A protein surface that mixes small nonpolar side chains with charged ones asks two things of a partner: close contact with the former, and acceptable company for the latter as water is displaced. The bacterial 16S rRNA (guanine(966)-N(2))-methyltransferase RsmD presents such a site, a largely helical patch of proline, alanine and methionine among acidic residues and an arginine. Its partner here is a 64-residue minibinder. All structures and effects on binding are computed rather than measured, and may be mistaken.

The target sequence is: MRVIAGECGGLALVAPKGSQTRPTTDKVKGAIFGMLGDRGACGRVLDLFAGSGGLGIEALSRGADWCDLVDRAPDAVEAISRNLAHTKLASQARVHRIEVDRFLMLVAEPYDLILCDPPYGLMELPAILARVAHPAVTRDGATVVVEYGRRDEVPVAIGRLRRNRVRVHGDTAVAIYDVVDGPKPGGTE

The starting binder is: MDKYKGKSPEELYNLFKERYKEKGSIQAVVALYQRMKAELQSDELFPILMKFVRAARKEKEKKQ

The binder's second helix lays I26, V30 and Y33 across target residues M123, P126, A127, A130 and I158. Its third helix brings F46, L49, M50, V53, R54 and R57 to a strip running from target M105 and R131, past D101 and A127, to E124 and M123. From the connecting loop, binder D43 forms a salt bridge with target R131. Each step alters the best design so far, called the reference, and is judged against it.

The first step combines Q34L, M50I and V53I. In the second helix, binder Q34 only grazes target A130, I158 and G159. In the third, M50 lies against target D101 and E124, and V53 against E124. Next to the reference, the variant is predicted to bind better. L34 now rests on A130, I50 retains the methionine's partners, and I53 reaches target M123 as well as E124, although binder R57 loses its nonpolar contact with E124. A closer hydrophobic fit is a plausible cause, but no single substitution can be credited. All three are carried forward.

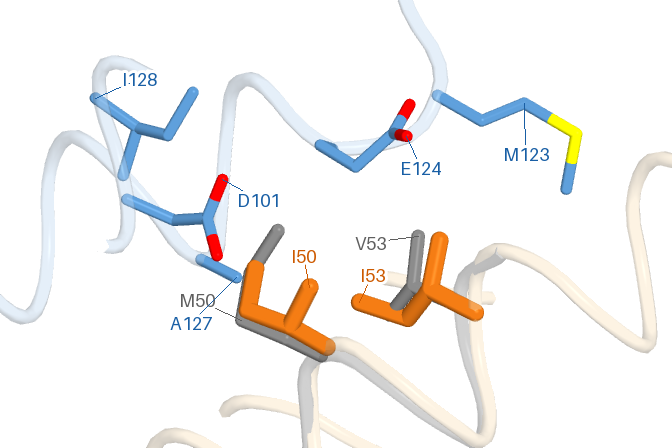
M50I and V53I near target D101, M123 and E124, with old side chains in gray, new ones in orange and target residues in blue. The close-ups each come from a single predicted structure, whose polar contacts are dashed; only those that persist from model to model count as bonds in the text.

The second step makes Q27V, Y33W and F46A. Binder Q27 touches target P126, Y33 touches A130, and the ring of F46 lies among target D101, M105, A127 and R131. As modelled, the combination is a large loss for binding, and the variant cannot be placed reliably on the target. Removing the phenyl ring probably leaves a gap, though the bulkier tryptophan or the shorter valine could also contribute.

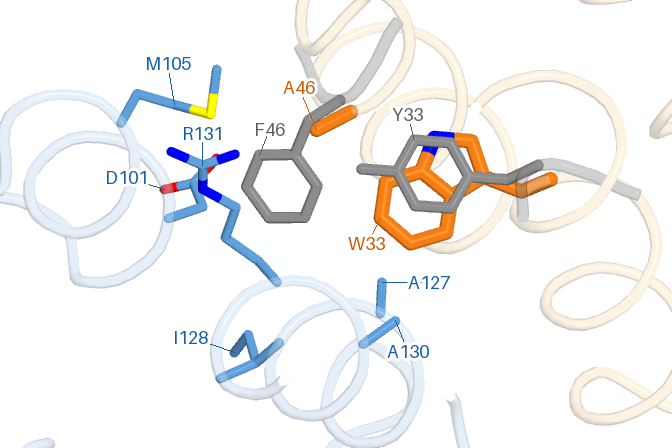
F46A and Y33W with target D101, M105, A127, A130 and R131.

The third step is K63N, at the end of the third helix, where the lysine has no lasting contact with RsmD. Should it be made, recognition of the target is expected to continue essentially unaltered. The asparagine finds no partner either, which presumably explains why the charge is dispensable. The reference keeps K63.

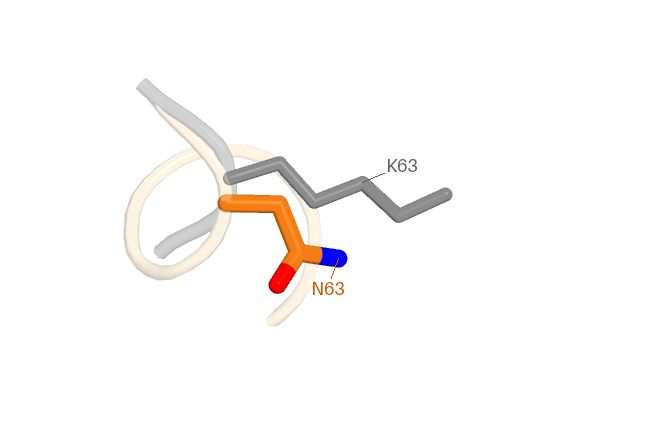
K63N, with no target residue near enough to be drawn.

The fourth step, I50V, shortens a third-helix side chain that meets target D101 and E124. In silico, it should lower affinity for the target. Valine still touches D101 but no longer reaches E124. Since both side chains are nonpolar and β-branched, length is the likely cause: even a glutamate offers methylene groups to a neighbor long enough to meet them. I50 stays.

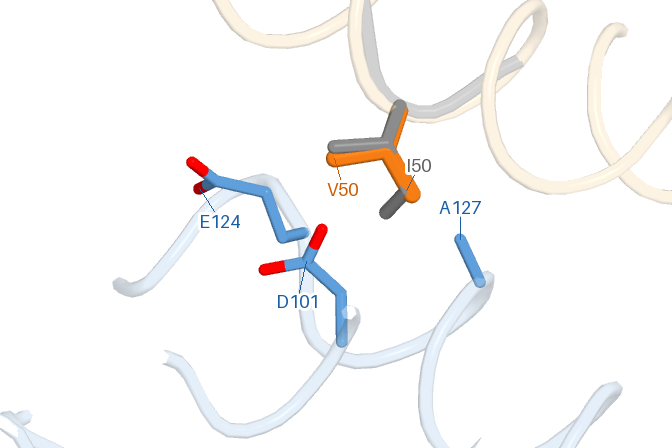
I50V beside target D101, E124 and A127.

The fifth step is K17R, at a first-helix position that does not steadily engage the target. Introducing it into the binder keeps predicted affinity about where it was. Arginine preserves the charge and likewise stays out of the interface, and it is not adopted.

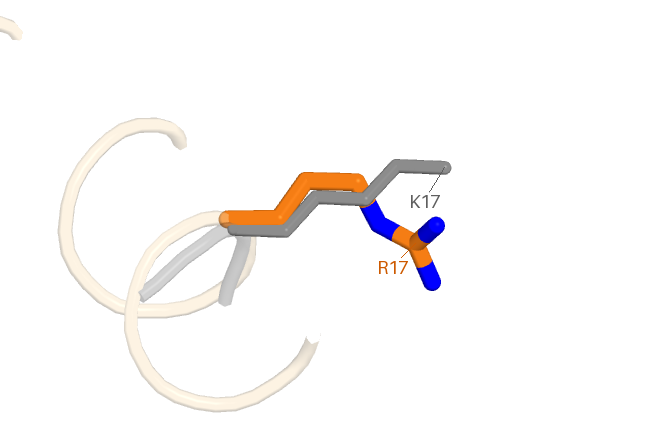
K17R, with no target residue within drawing range.

The sixth step, D2S, removes a negative charge from the binder's N-terminal loop, where the aspartate has no regular target partner. The variant is predicted to bind about as well as the reference. Serine gains no contact, consistent with a position remote from the site, and D2 remains.

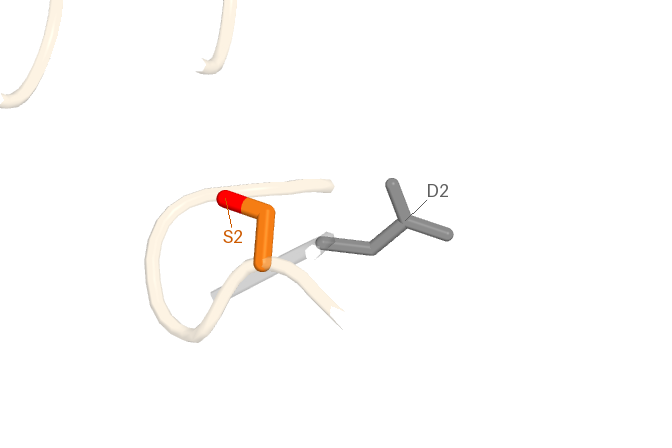
D2S, with no target residue close enough to appear.

The seventh step is I53W, replacing the third-helix isoleucine that sits against target M123 and E124. By calculation, this is a severe loss for binding. No dependable arrangement of the complex emerges, so the tryptophan's contacts are unknown. A reasonable inference is that its rigid indole cannot fit a space that accepts valine or isoleucine. The reference retains I53.

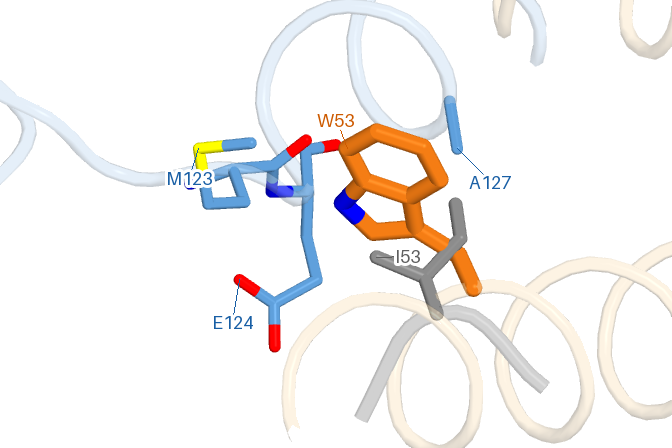
I53W alongside target M123, E124 and A127.

The eighth step, L34A, trims the second-helix leucine resting on target A130. With this substitution, recognition is expected to deteriorate. Alanine makes no persistent contact with the target. Because A130 offers only a methyl group, the binder probably has to supply the reach and most of the nonpolar surface. L34 is kept.

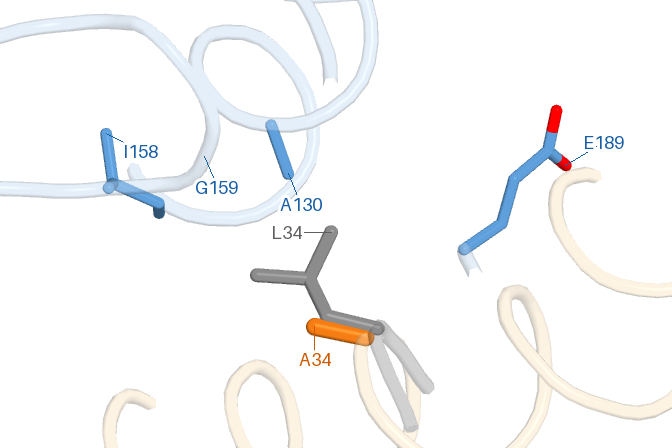
L34A with target A130, I158 and G159.

The ninth step is K37Y, one turn farther along the same helix, where the lysine leans on target H134. In silico, it should raise affinity. The tyrosine maintains contact with H134 and adds a hydrogen bond to it. A phenol may suit histidine because it offers both a flat surface and a hydroxyl, with less flexibility to surrender than lysine. Y37 joins the reference.

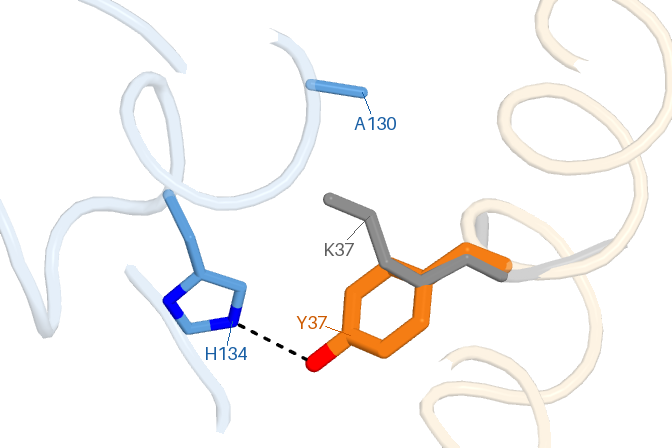
K37Y next to target A130 and H134.

The tenth step brings together V30Y, I53Q and R57S. Binder V30 nestles among target P126, A127 and I158, while I53 meets M123 and E124, and R57 touches M123 and pairs its charge with E124. Introducing the three sharply lowers predicted affinity and leaves no trustworthy model of the complex. Crowding at position 30, added polarity at 53 and removal of the charge at 57 are all possible causes. None of the substitutions is retained.

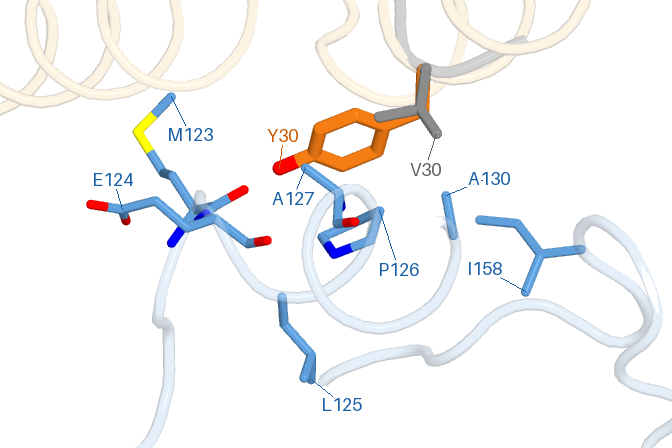
V30Y, laid onto the earlier design's pose, among target P126, A127, A130 and I158.

The eleventh step makes Y37E, I53V and R57E. It replaces the tyrosine hydrogen-bonded to target H134, the isoleucine against M123 and E124, and the arginine that touches M123 and forms a salt bridge with E124. Next to the reference, the variant is computed to bind about equally well. E37 only brushes H134, V53 keeps the isoleucine's partners, and E57 still touches M123 while placing a like charge near E124. These contacts would suggest a loss and do not explain the result, which cautions against treating either the hydrogen bond or the salt bridge as essential. The reference is unchanged.

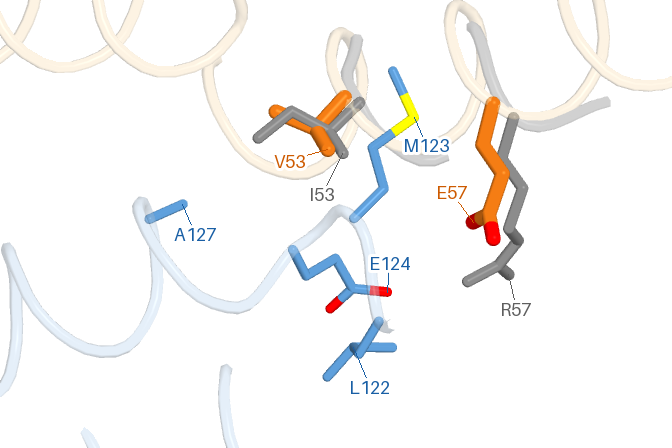
I53V and R57E near target L122, M123, E124 and A127.

The twelfth step combines V30M, F46K and I53R. The valine adjoins target P126, A127 and I158; the phenylalanine, D101, M105, A127 and R131; and the isoleucine, M123 and E124. The prediction is a heavy loss for binding, with the binder's placement left uncertain. Although target acids lie nearby, putting charges at positions 46 and 53 may cost more in lost hydration than ion pairing repays, and methionine may crowd position 30. The set is discarded.

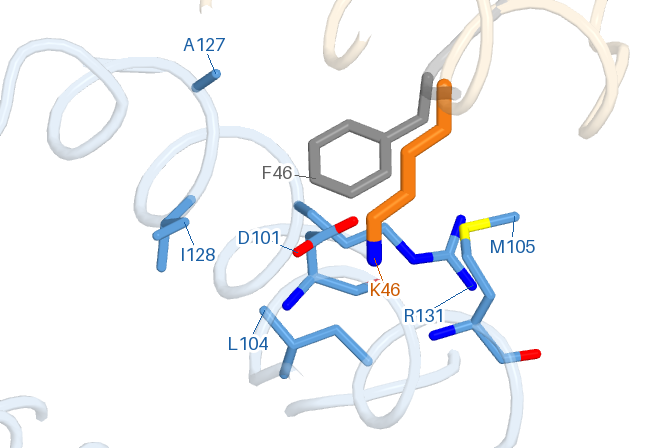
F46K, laid onto the earlier design's pose, with target D101, M105, A127 and R131.

The thirteenth step is Y33T, L34E and I50S. Binder Y33 and L34 both cover target A130, and I50 lies against D101 and E124. Should these substitutions be made, recognition is expected to deteriorate greatly. No well-defined complex is obtained, and the reference stands. Smaller or more polar side chains probably strip nonpolar surface from both contact helices at once, though their separate effects are unresolved.

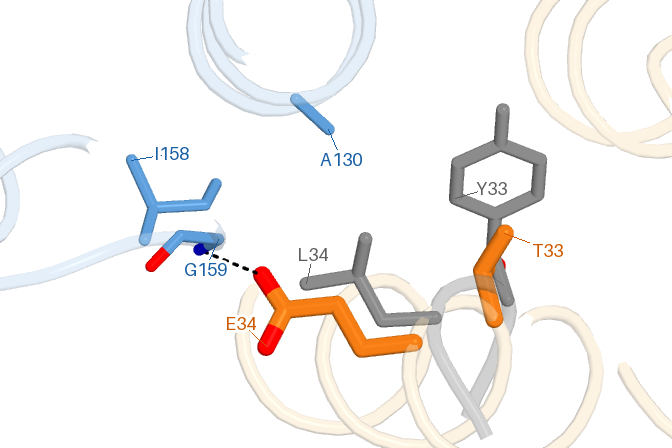
L34E and Y33T beside target A130, I158 and G159.

The fourteenth step, V30H, changes only the valine seated among target P126, A127 and I158. In silico, it should lower affinity steeply. Histidine retains P126 and A127 but loses I158. Elsewhere, binder I26 and Q27 come away from target P126 and Y33 from A130, while F46 gains a contact with target I128. The larger, more polar ring appears to lever the second helix off the surface, a reading consistent with the losses in the combinations containing tyrosine or methionine here. V30 stays.

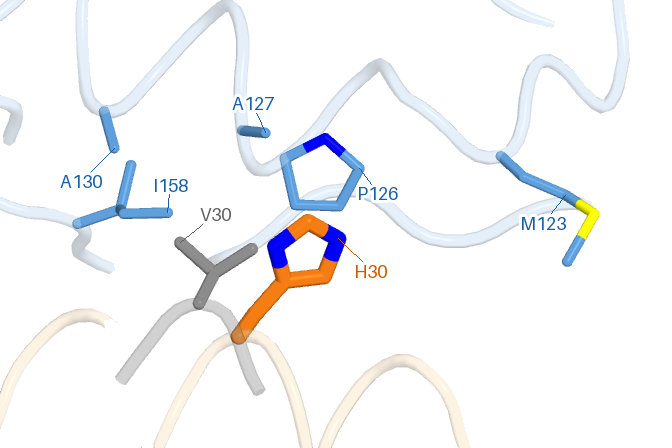
V30H among target P126, A127, A130 and I158.

The fifteenth step makes Q41Y, F46Y and R54K. Binder Q41, in the loop, has no stable partner, and F46 lies among target D101, M105, A127 and R131. Binder R54 forms salt bridges with target E99, D101 and E124, and also lies along E124. Introducing the set greatly lowers modelled affinity. Y41 reaches target P185, and Y46 keeps the ring's contacts while hydrogen-bonding to the backbone of A127. K54 pairs with E99 and D101 but loses E124, as does binder I50. Lysine may span the acids less well than arginine's broad guanidinium, or the hydroxyl at 46 may be costly to bury. The new contacts evidently do not compensate, and the variant is dropped.

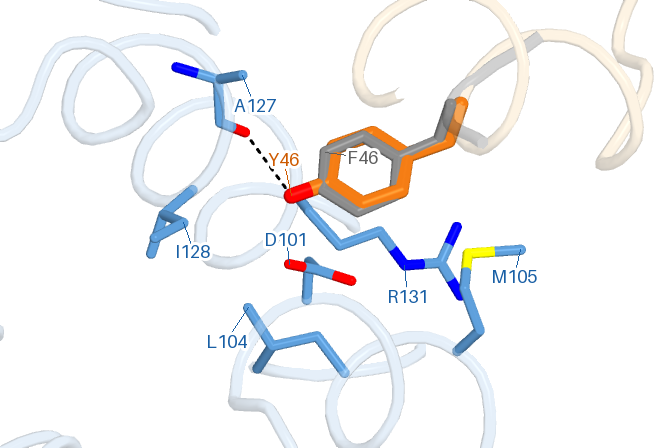
F46Y with target D101, M105, A127 and R131.

The sixteenth step combines Q41N, A56F and R57Y. Binder Q41 has no steady contact, A56 skims target M123, and R57 touches M123 and pairs with E124. Compared with the reference, the variant is predicted to bind far worse. Neither N41 nor F56 holds a contact, and Y57 keeps M123 without the salt bridge. Binder I26 also loses M123 and P126, and Q27 loses P126. Since a variant with glutamate at 57 is tolerated, displacement by the added aromatic bulk seems likelier than the missing charge alone. The reference stands.

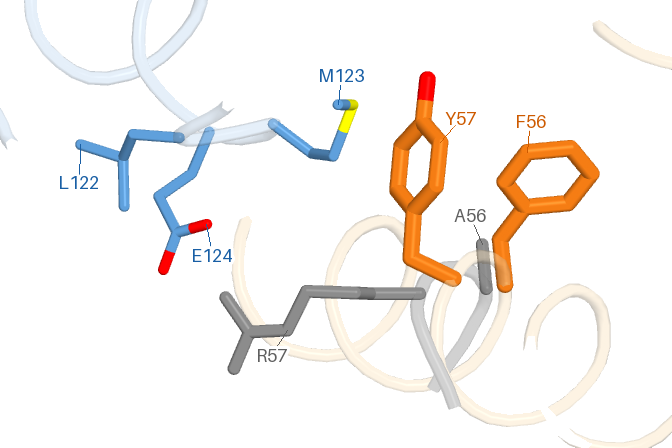
R57Y and A56F near target L122, M123 and E124.

The seventeenth step is L49M, at a third-helix leucine that touches target A127. As computed, it is of little consequence for binding. Methionine makes the same contact, suggesting that either medium-sized nonpolar side chain can serve. L49 is retained.

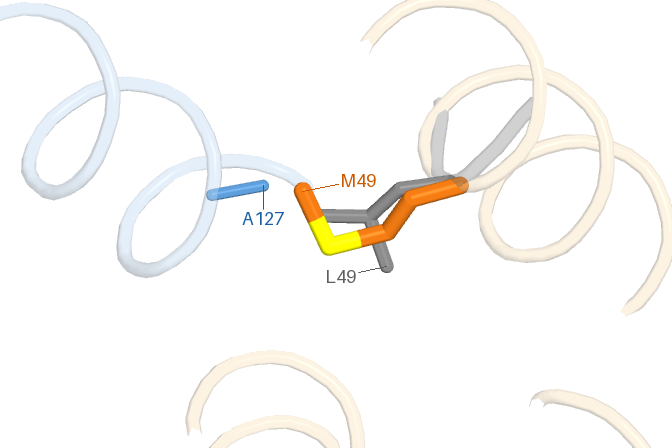
L49M beside target A127.

The best design overall carries Q34L, K37Y, M50I and V53I. It is predicted to bind far better than the starting binder, and its interface is modelled with confidence.

Its sequence is: MDKYKGKSPEELYNLFKERYKEKGSIQAVVALYLRMYAELQSDELFPILIKFIRAARKEKEKKQ

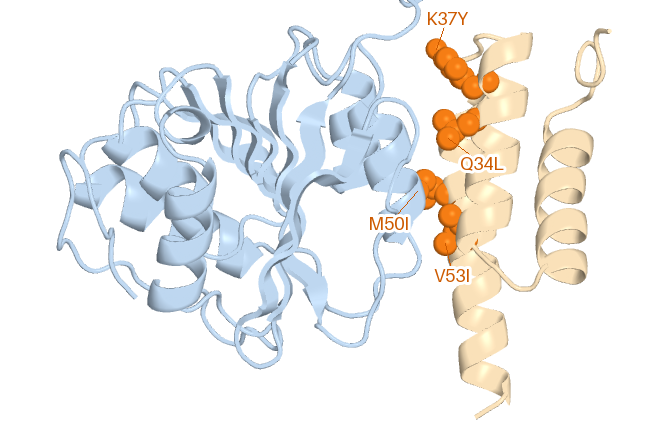
The whole final complex, with the target in pale blue, the binder in pale orange and side chains that differ from the start as orange spheres.

For this face of RsmD, the predictions favor closely sized nonpolar side chains on two helices. On the binder's second helix, these are a compact valine at 30 against target P126, A127 and I158, and leucine at 34 reaching A130 alongside Y33. Tyrosine at 37 is preferred to lysine beside target H134. On the third helix, the predictions favor isoleucine over valine at 50, a modest branched residue at 53, and leucine or methionine at 49. Phenylalanine at 46 and arginine at 54, the latter facing target E99, D101 and E124, appear worth preserving, although that evidence comes only from combined substitutions.

The charge at binder position 57 seems negotiable, and the substitutions at 2, 17 and 63 offer nothing. The models chiefly disfavor bulky rings at 30 or 53 and shortening at 34 or 50. Less certainly, they also disfavor aromatic bulk at 56 and 57, and polar or charged replacements in the nonpolar center of the interface.